Fitting a helical minibinder to a mixed aromatic and polar surface

An exposed protein face that mixes aromatic rings, small hydroxyl groups and charges poses an awkward chemical problem. A binder has to cover the rings while making up for the water it strips from the polar groups beside them. The target here, the receptor-like protein kinase At3g47110 from rosids, offered such a face on its strands and neighbouring loops.

Target sequence: MESPNITIDQFALLALKANVHDPQNLLATNWSISTSVCNWIGVSCGSKHLRVTALSLSIMSLTGTIPPHLGNLSFLSWLDIKNNSFQGSLRVELTHLHWLKYISFAKNNFIGEIPSWFDSFPKLESLFLHDNYFSGVLPSSLCYLPKL

Starting binder sequence: MSKEEQYEEVKVLAEEADIVLEKLEKSEDYEFALAFAKLELKAFERLAAQSEGDAREKAEEMIGKLRKFIEINEKKIEEEEQ

The predicted pose of the binder on its target:
């Protein structure tokens, strides 16, 4: 492991772990300082820079909230937490993730207005927000956001 | 949850995965495509383990697609390293 900043990613993911209830113990037994972040369940790293590039916690029966620390996963291009019971509002700190291509928050318990800042992701190609408790006016393209 | 409701839930999840796989087939970033497919494979394996009947068969169908996608993309990475 040659990336000096992987501890930034580790801290962000441990903050997420601290904000969720994990009844299936999928994260509790695996997300441990005794193992490499790049080998954690739901986590994938880039082969050159060895920073976290993908996070998928889909279909894990998780509840809880998304902490602002997730915005520190600077190399993240794939964020998928669909089909859980996450709640609360989406955090503006996610706008720090300039490499995001794919985001799914579908099938959760998120609340609040659909953030206007999803248009600010320069590389975003897919966005799934359906089956939540968002309010307000939604653009017709929110379930799919083609880059082209 | 009824068996019909479970099937429809799995079907929607599989359809969304298919949409993403179609985009990734056009991508030259094979490492990223592999990361998605491997993570999604684990998610559908969990879903299949929680499912019965037609819902389980639908989840297993997607598992097969993901495994084939992984094989194809691993071959592409090997060819580029030559």
């Amino acid at each position: 492991m040659e990336s000096p900043n992987i501890t930034i990613d580790q801290f962000a993911l441990l903050a997420l772990k601290a904000n969720v209830h994990d009844p299936q113990n999928l994260l509790a037994t695996n997300w441990s300082i005794s193992t490499s972040v790049c080998n954690w369940i739901g986590v994938s790293c880039g082969s050159k820079h060895l920073r976290v590039t993908a996070l998928s916690l889909s279909i894990m029966s998780l509840t809880g909230t998304i902490p602002p620390h997730l915005g520190n996963l600077s190399f993240l291009s794939w964020l998928d937490i669909k089909n859980n019971s996450f709640q609360g509002s989406l955090r503006v700190e996610l706008t720090h993730l300039h490499w995001l291509k794919y985001i799914s928050f579908a099938k959760n318990n998120f609340i609040g207005e659909i953030p206007s800042w999803f248009d600010s992701f320069p590389k975003l190609e897919s966005l799934f927000l359906h089956d939540n408790y968002f309010s307000g006016v939604l653009p017709s393209s929110l379930c799919y956001l083609p880059k082209l | 949850m009824s068996k019909e409701e479970q099937y429809e839930e799995v079907k929607v999840l599989a359809e969304e995965a298919d949409i993403v796989l179609e985009k990734l087939e056009k991508s030259e970033d094979y490492e990223f495509a592999l990361a998605f497919a491997k993570l999604e494979l684990k998610a559908f394996e969990r879903l299949a383990a929680q499912s019965e009947g037609d819902a389980r068969e639908k989840a297993e169908e997607m598992i097969g697609k993901l495994r084939k996608f992984i094989e194809i993309n691993e071959k592409k990475i090997e060819e580029e390293e030559q």

All structures were computed, and the effect of each substitution was inferred from a predicted interface rather than measured.

The binder met the target with two helices. On the first, Glu9 and Leu13 lay against target Lys107, Glu16 against Phe128 and His130, and Val20 against Trp78, Tyr102 and Phe128. On the second, Phe32 and Phe36 covered target Trp78, Glu40 paired with Lys82, and Arg46 hydrogen-bonded to the backbone of Ser58 and Ile59. Each candidate was made from the best design so far, called the reference, and compared with it.

In the predictions, E16Y, F32V and Q50G together appeared to compromise binding severely. Binder Glu16 had hydrogen-bonded to target His130, Phe32 had rested on Ser77, Trp78 and Lys101, and Gln50 had only grazed Gln24 and Ile59. The candidate could not be placed reliably on the target, so its new contacts were unknown and no single substitution could be blamed.

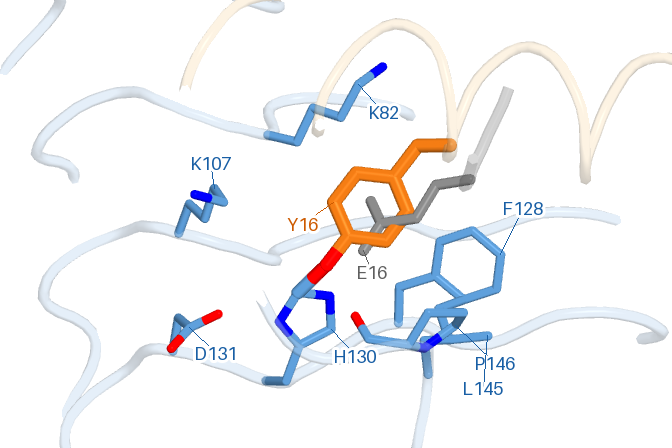
E16Y near target Lys82, Phe128 and His130, with the old side chain in gray, the new one in orange and target residues in blue. The close-ups each come from a single predicted structure, whose polar contacts are dashed; the text goes by what most predictions agree on, which may be fewer bonds.

Variant F36E gave a predicted loss of affinity. The new glutamate still lay against target Trp78 and added a hydrogen bond to it, but binder Lys23 and Glu31 lost their bonds to the backbone of target Glu125 and Ser47, respectively. A charge is costly to shield from water, and one hydrogen bond may not have repaid that cost.

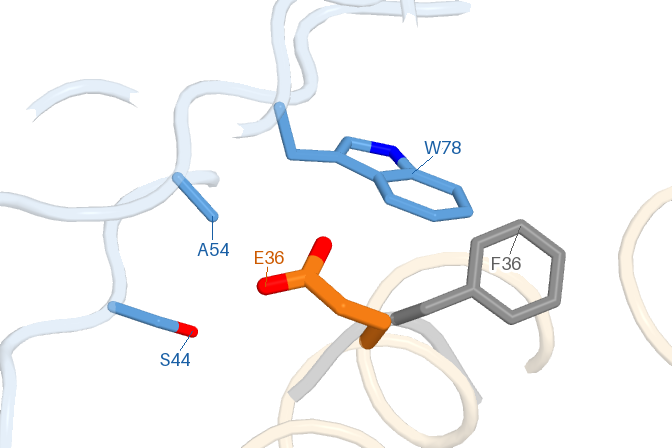
F36E with target Ser44, Ala54 and Trp78.

Binding under A43R was predicted to be greatly impaired. Binder Ala43, on the second helix, had made only light contact with target Ser58 and Ile59, and with arginine there the model found no dependable arrangement. A sparse contact need not mean spare room: the helix probably passed too close to the target for a long, charged side chain.

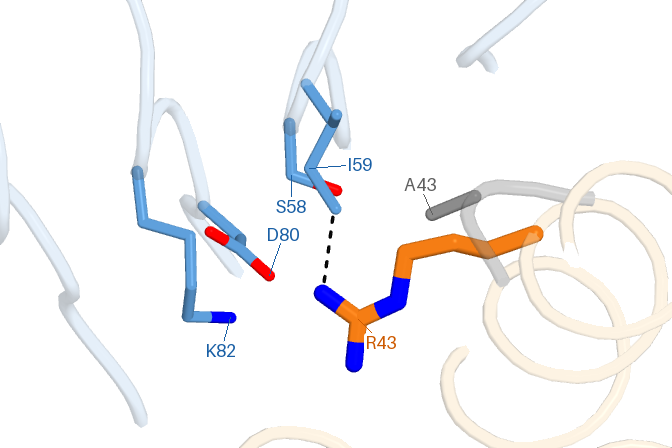
A43R with target Ser58, Ile59, Asp80 and Lys82.

V20Q with F36V appeared to boost predicted binding greatly. Binder Gln20 kept the valine's contacts with target Trp78 and Tyr102 but gave up Phe128. Val36 still touched Trp78, while binder Phe32 exchanged target Lys101 for Thr53. Glutamine may have suited the polar edges of the rings, and valine offered a smaller, uncharged cover for the tryptophan, though their contributions could not be separated. This candidate became the reference.

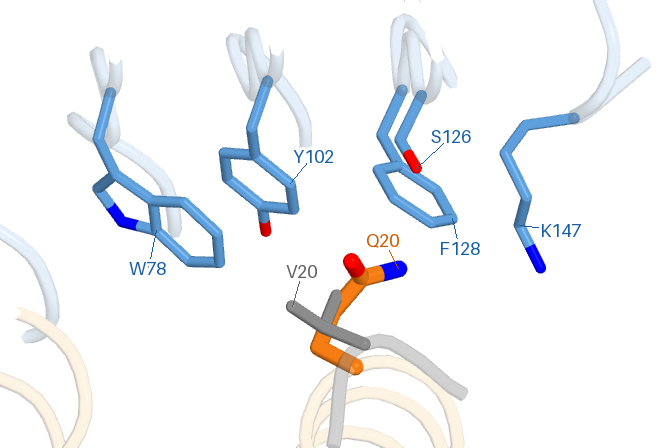
V20Q with target Trp78, Tyr102 and Phe128.

The variant combining L39M, E40Q and L47V showed a large predicted loss of affinity. Binder Met39 added target Val43 and Ser44 to the leucine's contacts, and Val47 still reached Ile59. Gln40, however, lost the salt bridge to target Lys82 and merely brushed Trp78. Removing the charge also ended a close approach to the like-charged Asp80, yet the combination suffered, plausibly because the salt bridge mattered more.

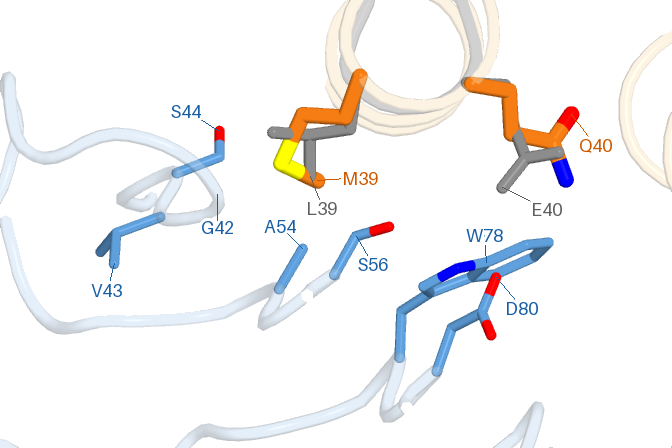
L39M and E40Q with target Val43, Ser44, Ser56, Trp78 and Asp80.

Binding under E16P was predicted to be roughly preserved. In this reference, binder Glu16 simply leaned on target Phe128, and proline did the same. Proline lacks a backbone amide hydrogen and usually strains a helix, so the tolerance deserved caution, but it suggested that the carboxylate contributed little at this stage. The reference kept Glu16.

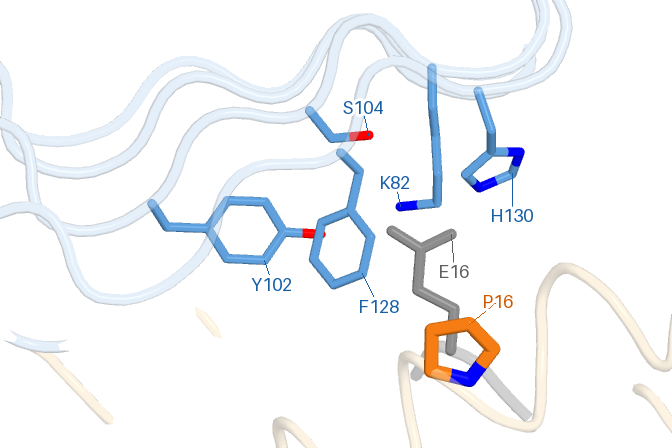
E16P with target Tyr102, Phe128 and His130.

E16Q with E31D appeared to compromise predicted binding severely. The binder shifted, and its Asp31 kept a hydrogen bond to target Ser47 while adding bonds to the backbone of Ser47 and Lys48. On the first helix, Gln16 had no stable partner, and Leu13, Gln20 and Lys23 lost contacts with target Lys82, Tyr102 and Ser126, respectively. Gains at one edge seemed to have come at the expense of the other helix.

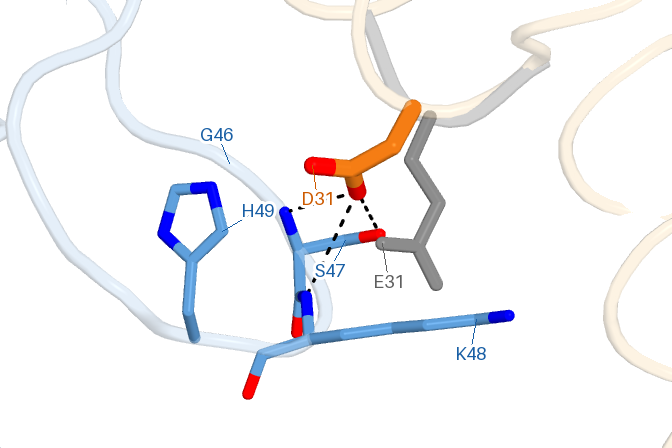
E31D with target Gly46, Ser47 and Lys48, the old binder being laid onto the new pose.

Variant L39N gave a predicted gain in affinity. Binder Asn39 stayed against target Gly42 and Ser56 and let go of Ala54. Elsewhere, binder Val12 reached target Lys107, and Glu16 formed a hydrogen bond to Ser104 while moving near Asp80. A compact amide may have suited this small, partly polar patch better than leucine, letting the first helix settle differently. The candidate became the reference.

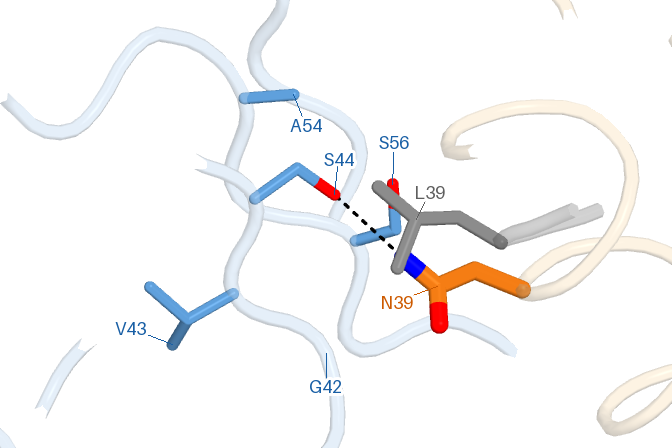
L39N with target Gly42, Ala54 and Ser56.

Binding under L13Q, E16R and E31D was predicted to be greatly impaired, and no trustworthy complex emerged. Binder Leu13 had nestled among target Lys82, Asn83 and Lys107, Glu16 now hydrogen-bonded to Tyr102 and Ser104, and Glu31 was only in faint contact with Ser47. Putting a positive charge beside target Lys82 was one plausible cause, and losing the leucine's nonpolar surface was another.

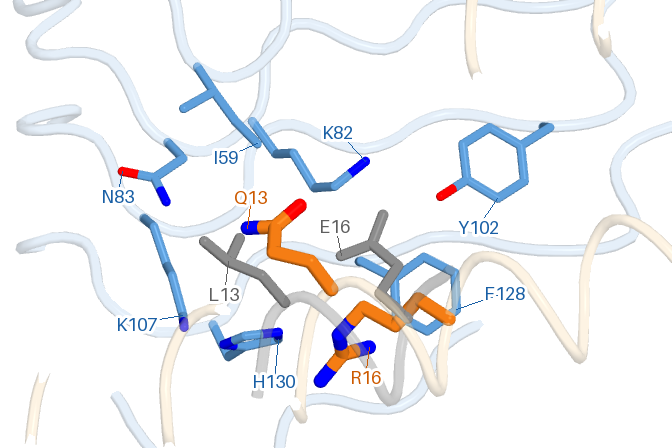
E16R and L13Q with target Lys82, Asn83, Tyr102 and Lys107.

E16F with L24R appeared to weaken predicted binding sharply, leaving the binder's placement uncertain. Phenylalanine could not make the hydrogen bonds of binder Glu16, and arginine put a charge where Leu24 had touched target Trp78. Either change could have been responsible.

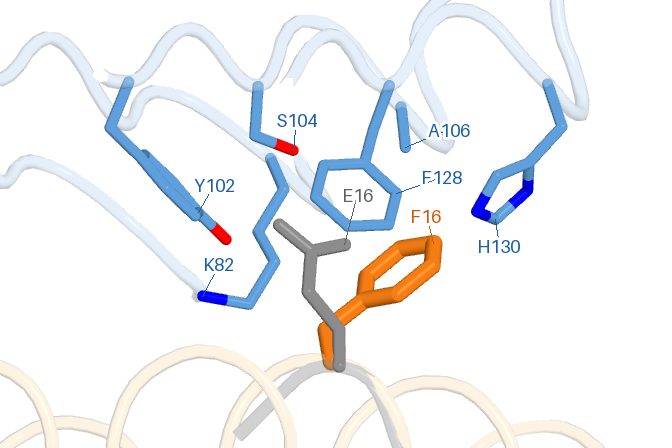
E16F with target Tyr102, Ser104 and Phe128, the variant being laid onto the earlier design's pose.

The variant with L13K and E16D showed a large predicted loss of affinity and had no well-defined binding position. Lysine replaced the binder leucine that lay against target Lys82 and Lys107, inviting repulsion. Aspartate kept the charge of Glu16 but, being one methylene shorter, may not have reached target Tyr102 and Ser104.

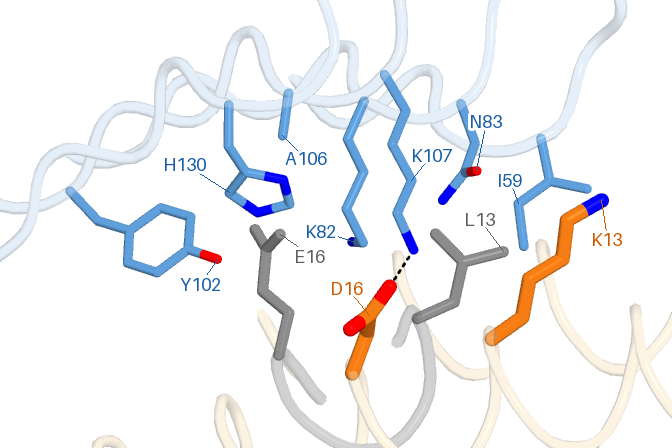
E16D and L13K with target Lys82, Tyr102 and Lys107.

Binding under N39R with R46M was predicted to be impaired. Binder Arg46 had touched target Leu26 and Met60 and hydrogen-bonded to the backbone of Ser58 and Ile59, whereas Met46 only skimmed Gln24 and Ile59. The new Arg39 reached Met60 and bonded to the backbone of Ser56 and Ser58, but binder Ala43 lost contact with Ser58. An arginine approaching from another turn of the helix seemed an incomplete replacement.

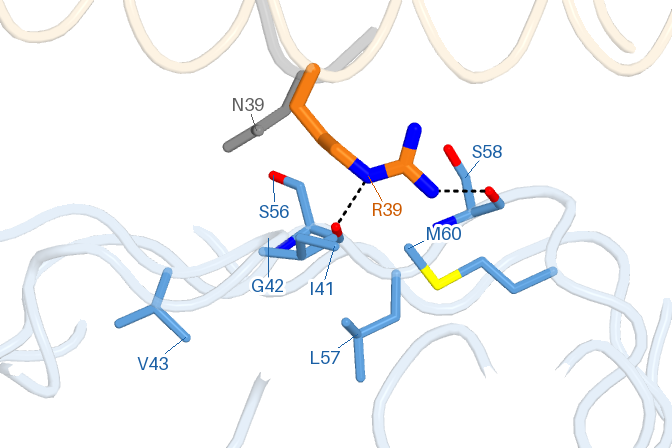
N39R with target Ser56, Ser58 and Met60.

E40W with Q50D appeared to compromise predicted binding severely, and the model could not settle on a complex. Binder Glu40 had held a hydrogen bond to target Ser58 as well as its salt bridge to Lys82, while Gln50 hardly met Gln24. A bulky ring in place of that acid was the likelier cause, although the pair did not isolate it.

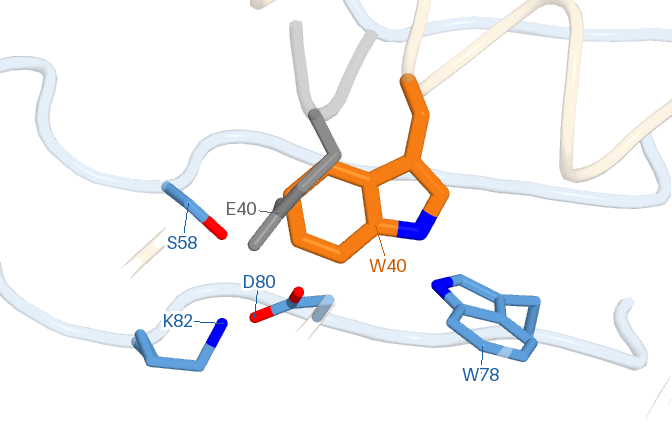
E40W with target Ser58, Asp80 and Lys82.

The variant with F32L and R46K gave a large predicted loss of affinity. Binder Leu32 kept target Thr53 and gained Ser77, but no longer reached Ala54 or Trp78. Lys46 stayed by target Leu26 and hydrogen-bonded to Gln24, abandoning the backbone of Ser58 and Ile59. Both substitutions looked conservative, yet leucine lacks the broad face of a ring, and lysine lacks arginine's spread of hydrogen-bond donors.

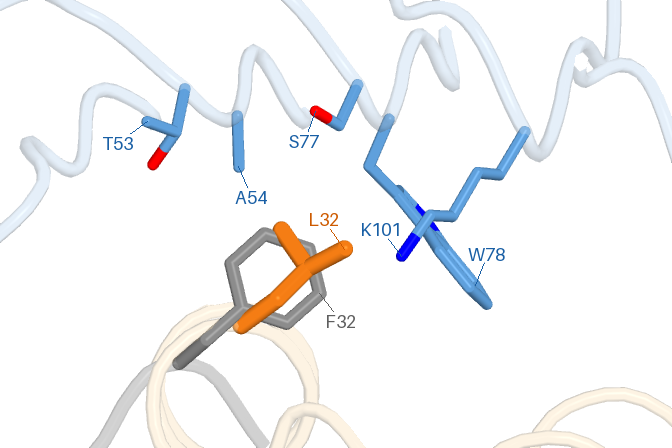
F32L with target Thr53, Ala54, Ser77 and Trp78.

Binding under E16Y with A43L was predicted to be greatly impaired, with no credible placement from which to read contacts. Tyrosine replaced the binder glutamate bonded to target Tyr102 and Ser104, and leucine enlarged a side chain already against Ser58 and Ile59. Crowding at position 43 would agree with the A43R result, but the tyrosine could also have contributed.

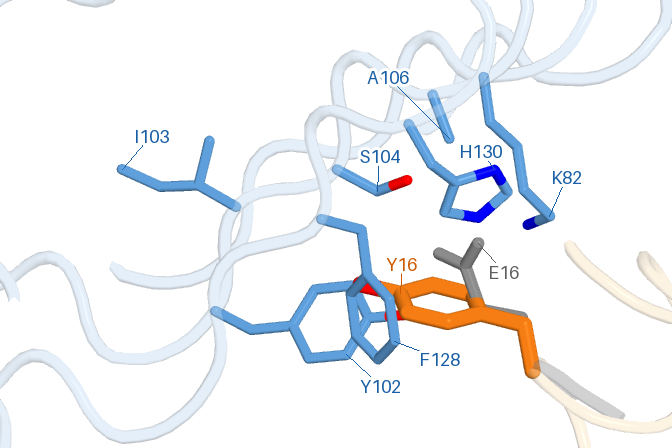
E16Y with target Tyr102, Ser104 and Phe128, the variant being laid onto the earlier design's pose.

E9H, I19V and K23M together appeared to boost predicted binding. Binder Glu9 had by now only a marginal contact with target Lys107, whereas His9 lay against it and formed a hydrogen bond. Val19 kept the isoleucine's contact with Phe128. Lys23 had scarcely met target Glu125 and Ser126, but Met23 spread across Trp78, Lys101, Tyr102 and Glu125, as a flexible nonpolar chain can. These gains may have outweighed a few lost contacts on the second helix, though credit belonged to the group. The candidate became the reference.

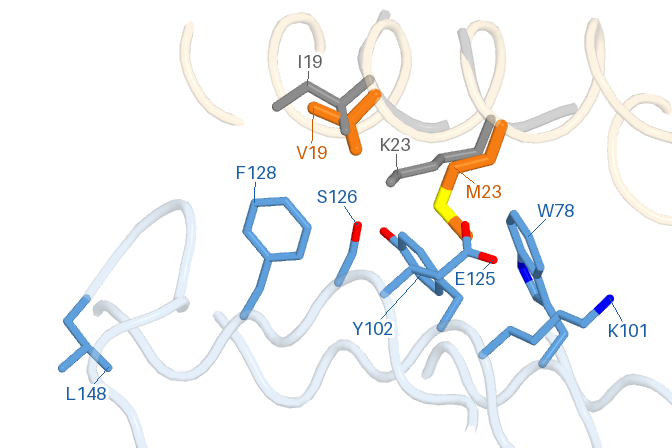
K23M and I19V with target Trp78, Lys101, Tyr102, Glu125 and Phe128.

Variant V19F gave about the same predicted affinity. The binder's new ring kept target Phe128 and added Tyr102, Ser126 and Lys147, and binder Glu40 regained its hydrogen bond to Ser58. The contacts did not explain why this brought no benefit. The reference kept Val19.

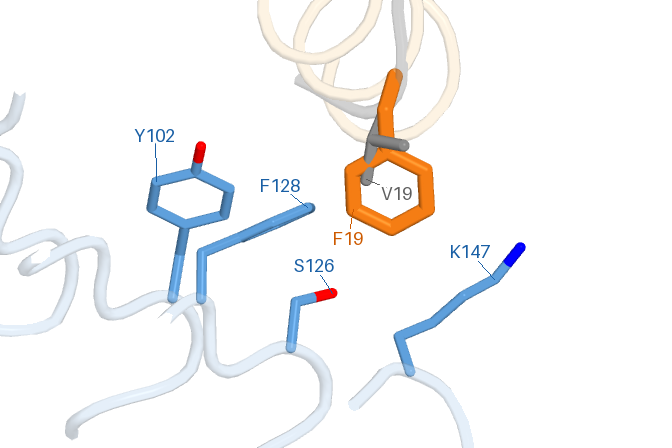
V19F with target Tyr102, Ser126, Phe128 and Lys147.

Binding under E40R was predicted to be greatly impaired, and the binder could no longer be positioned with confidence. Binder Glu40 had sat near both target Asp80 and Lys82, so arginine might in principle have paired with the aspartate. The result suggested instead that losing the salt bridge and bringing a longer, positive side chain near Lys82 cost more than such a pairing could return.

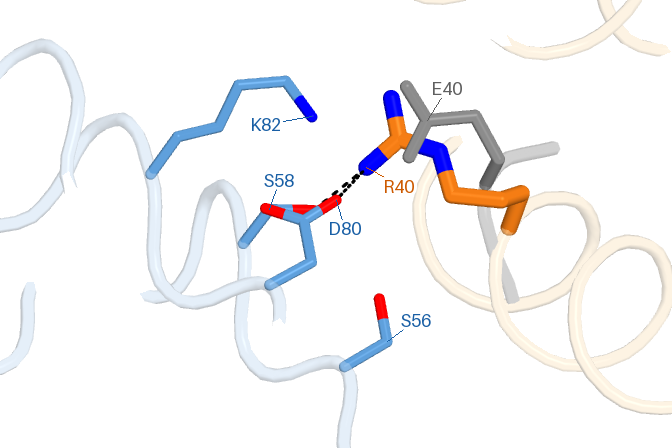
E40R with target Ser58, Asp80 and Lys82.

The best design overall carried E9H, I19V, V20Q, K23M, F36V and L39N. It was predicted to bind far better than the start, with a confidently modelled interface in which binder Gln20 also hydrogen-bonded to target Asp80 and Tyr102.

Final binder sequence: MSKEEQYEHVKVLAEEADVQLEMLEKSEDYEFALAVAKNELKAFERLAAQSEGDAREKAEEMIGKLRKFIEINEKKIEEEEQ

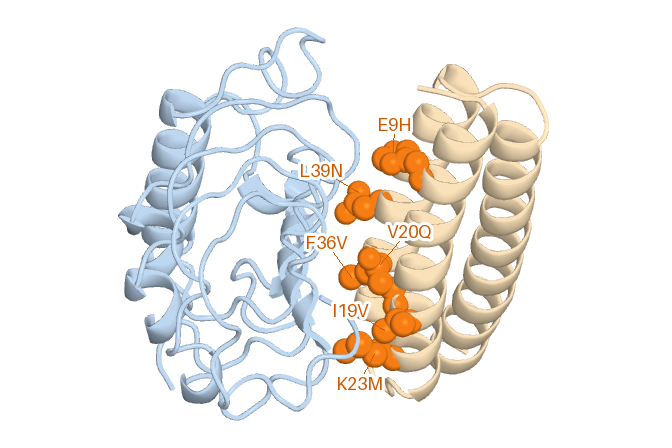
The whole final complex, with the target in pale blue, the binder in pale orange and side chains that differ from the start as orange spheres.

The predictions favored uncharged cover around target Trp78 and Tyr102, supplied by binder Met23, Leu24, Phe32 and Val36, with Gln20 serving the neighbouring polar groups. Along the second helix they favored a compact amide at position 39, glutamate at 40 facing target Lys82, a small residue at 43, and arginine at 46 for the backbone of Ser58 and Ile59. On the first helix, the favored design set His9 and Leu13 against target Lys107 and Glu16 against Ser104 and Phe128, while position 19 accepted either valine or phenylalanine. Many of these preferences rested on combined substitutions, particularly at position 16, where the only isolated change was neutral.

The clearest things to avoid, judged from single substitutions, were glutamate at binder position 36 and arginine at 40 or 43. The combinations also argued against aromatics at 16, polar replacements for Leu13, and giving up Phe32 or Arg46. Throughout, the predictions favored side chains matched to the local space and charge over those that merely touched more of the target.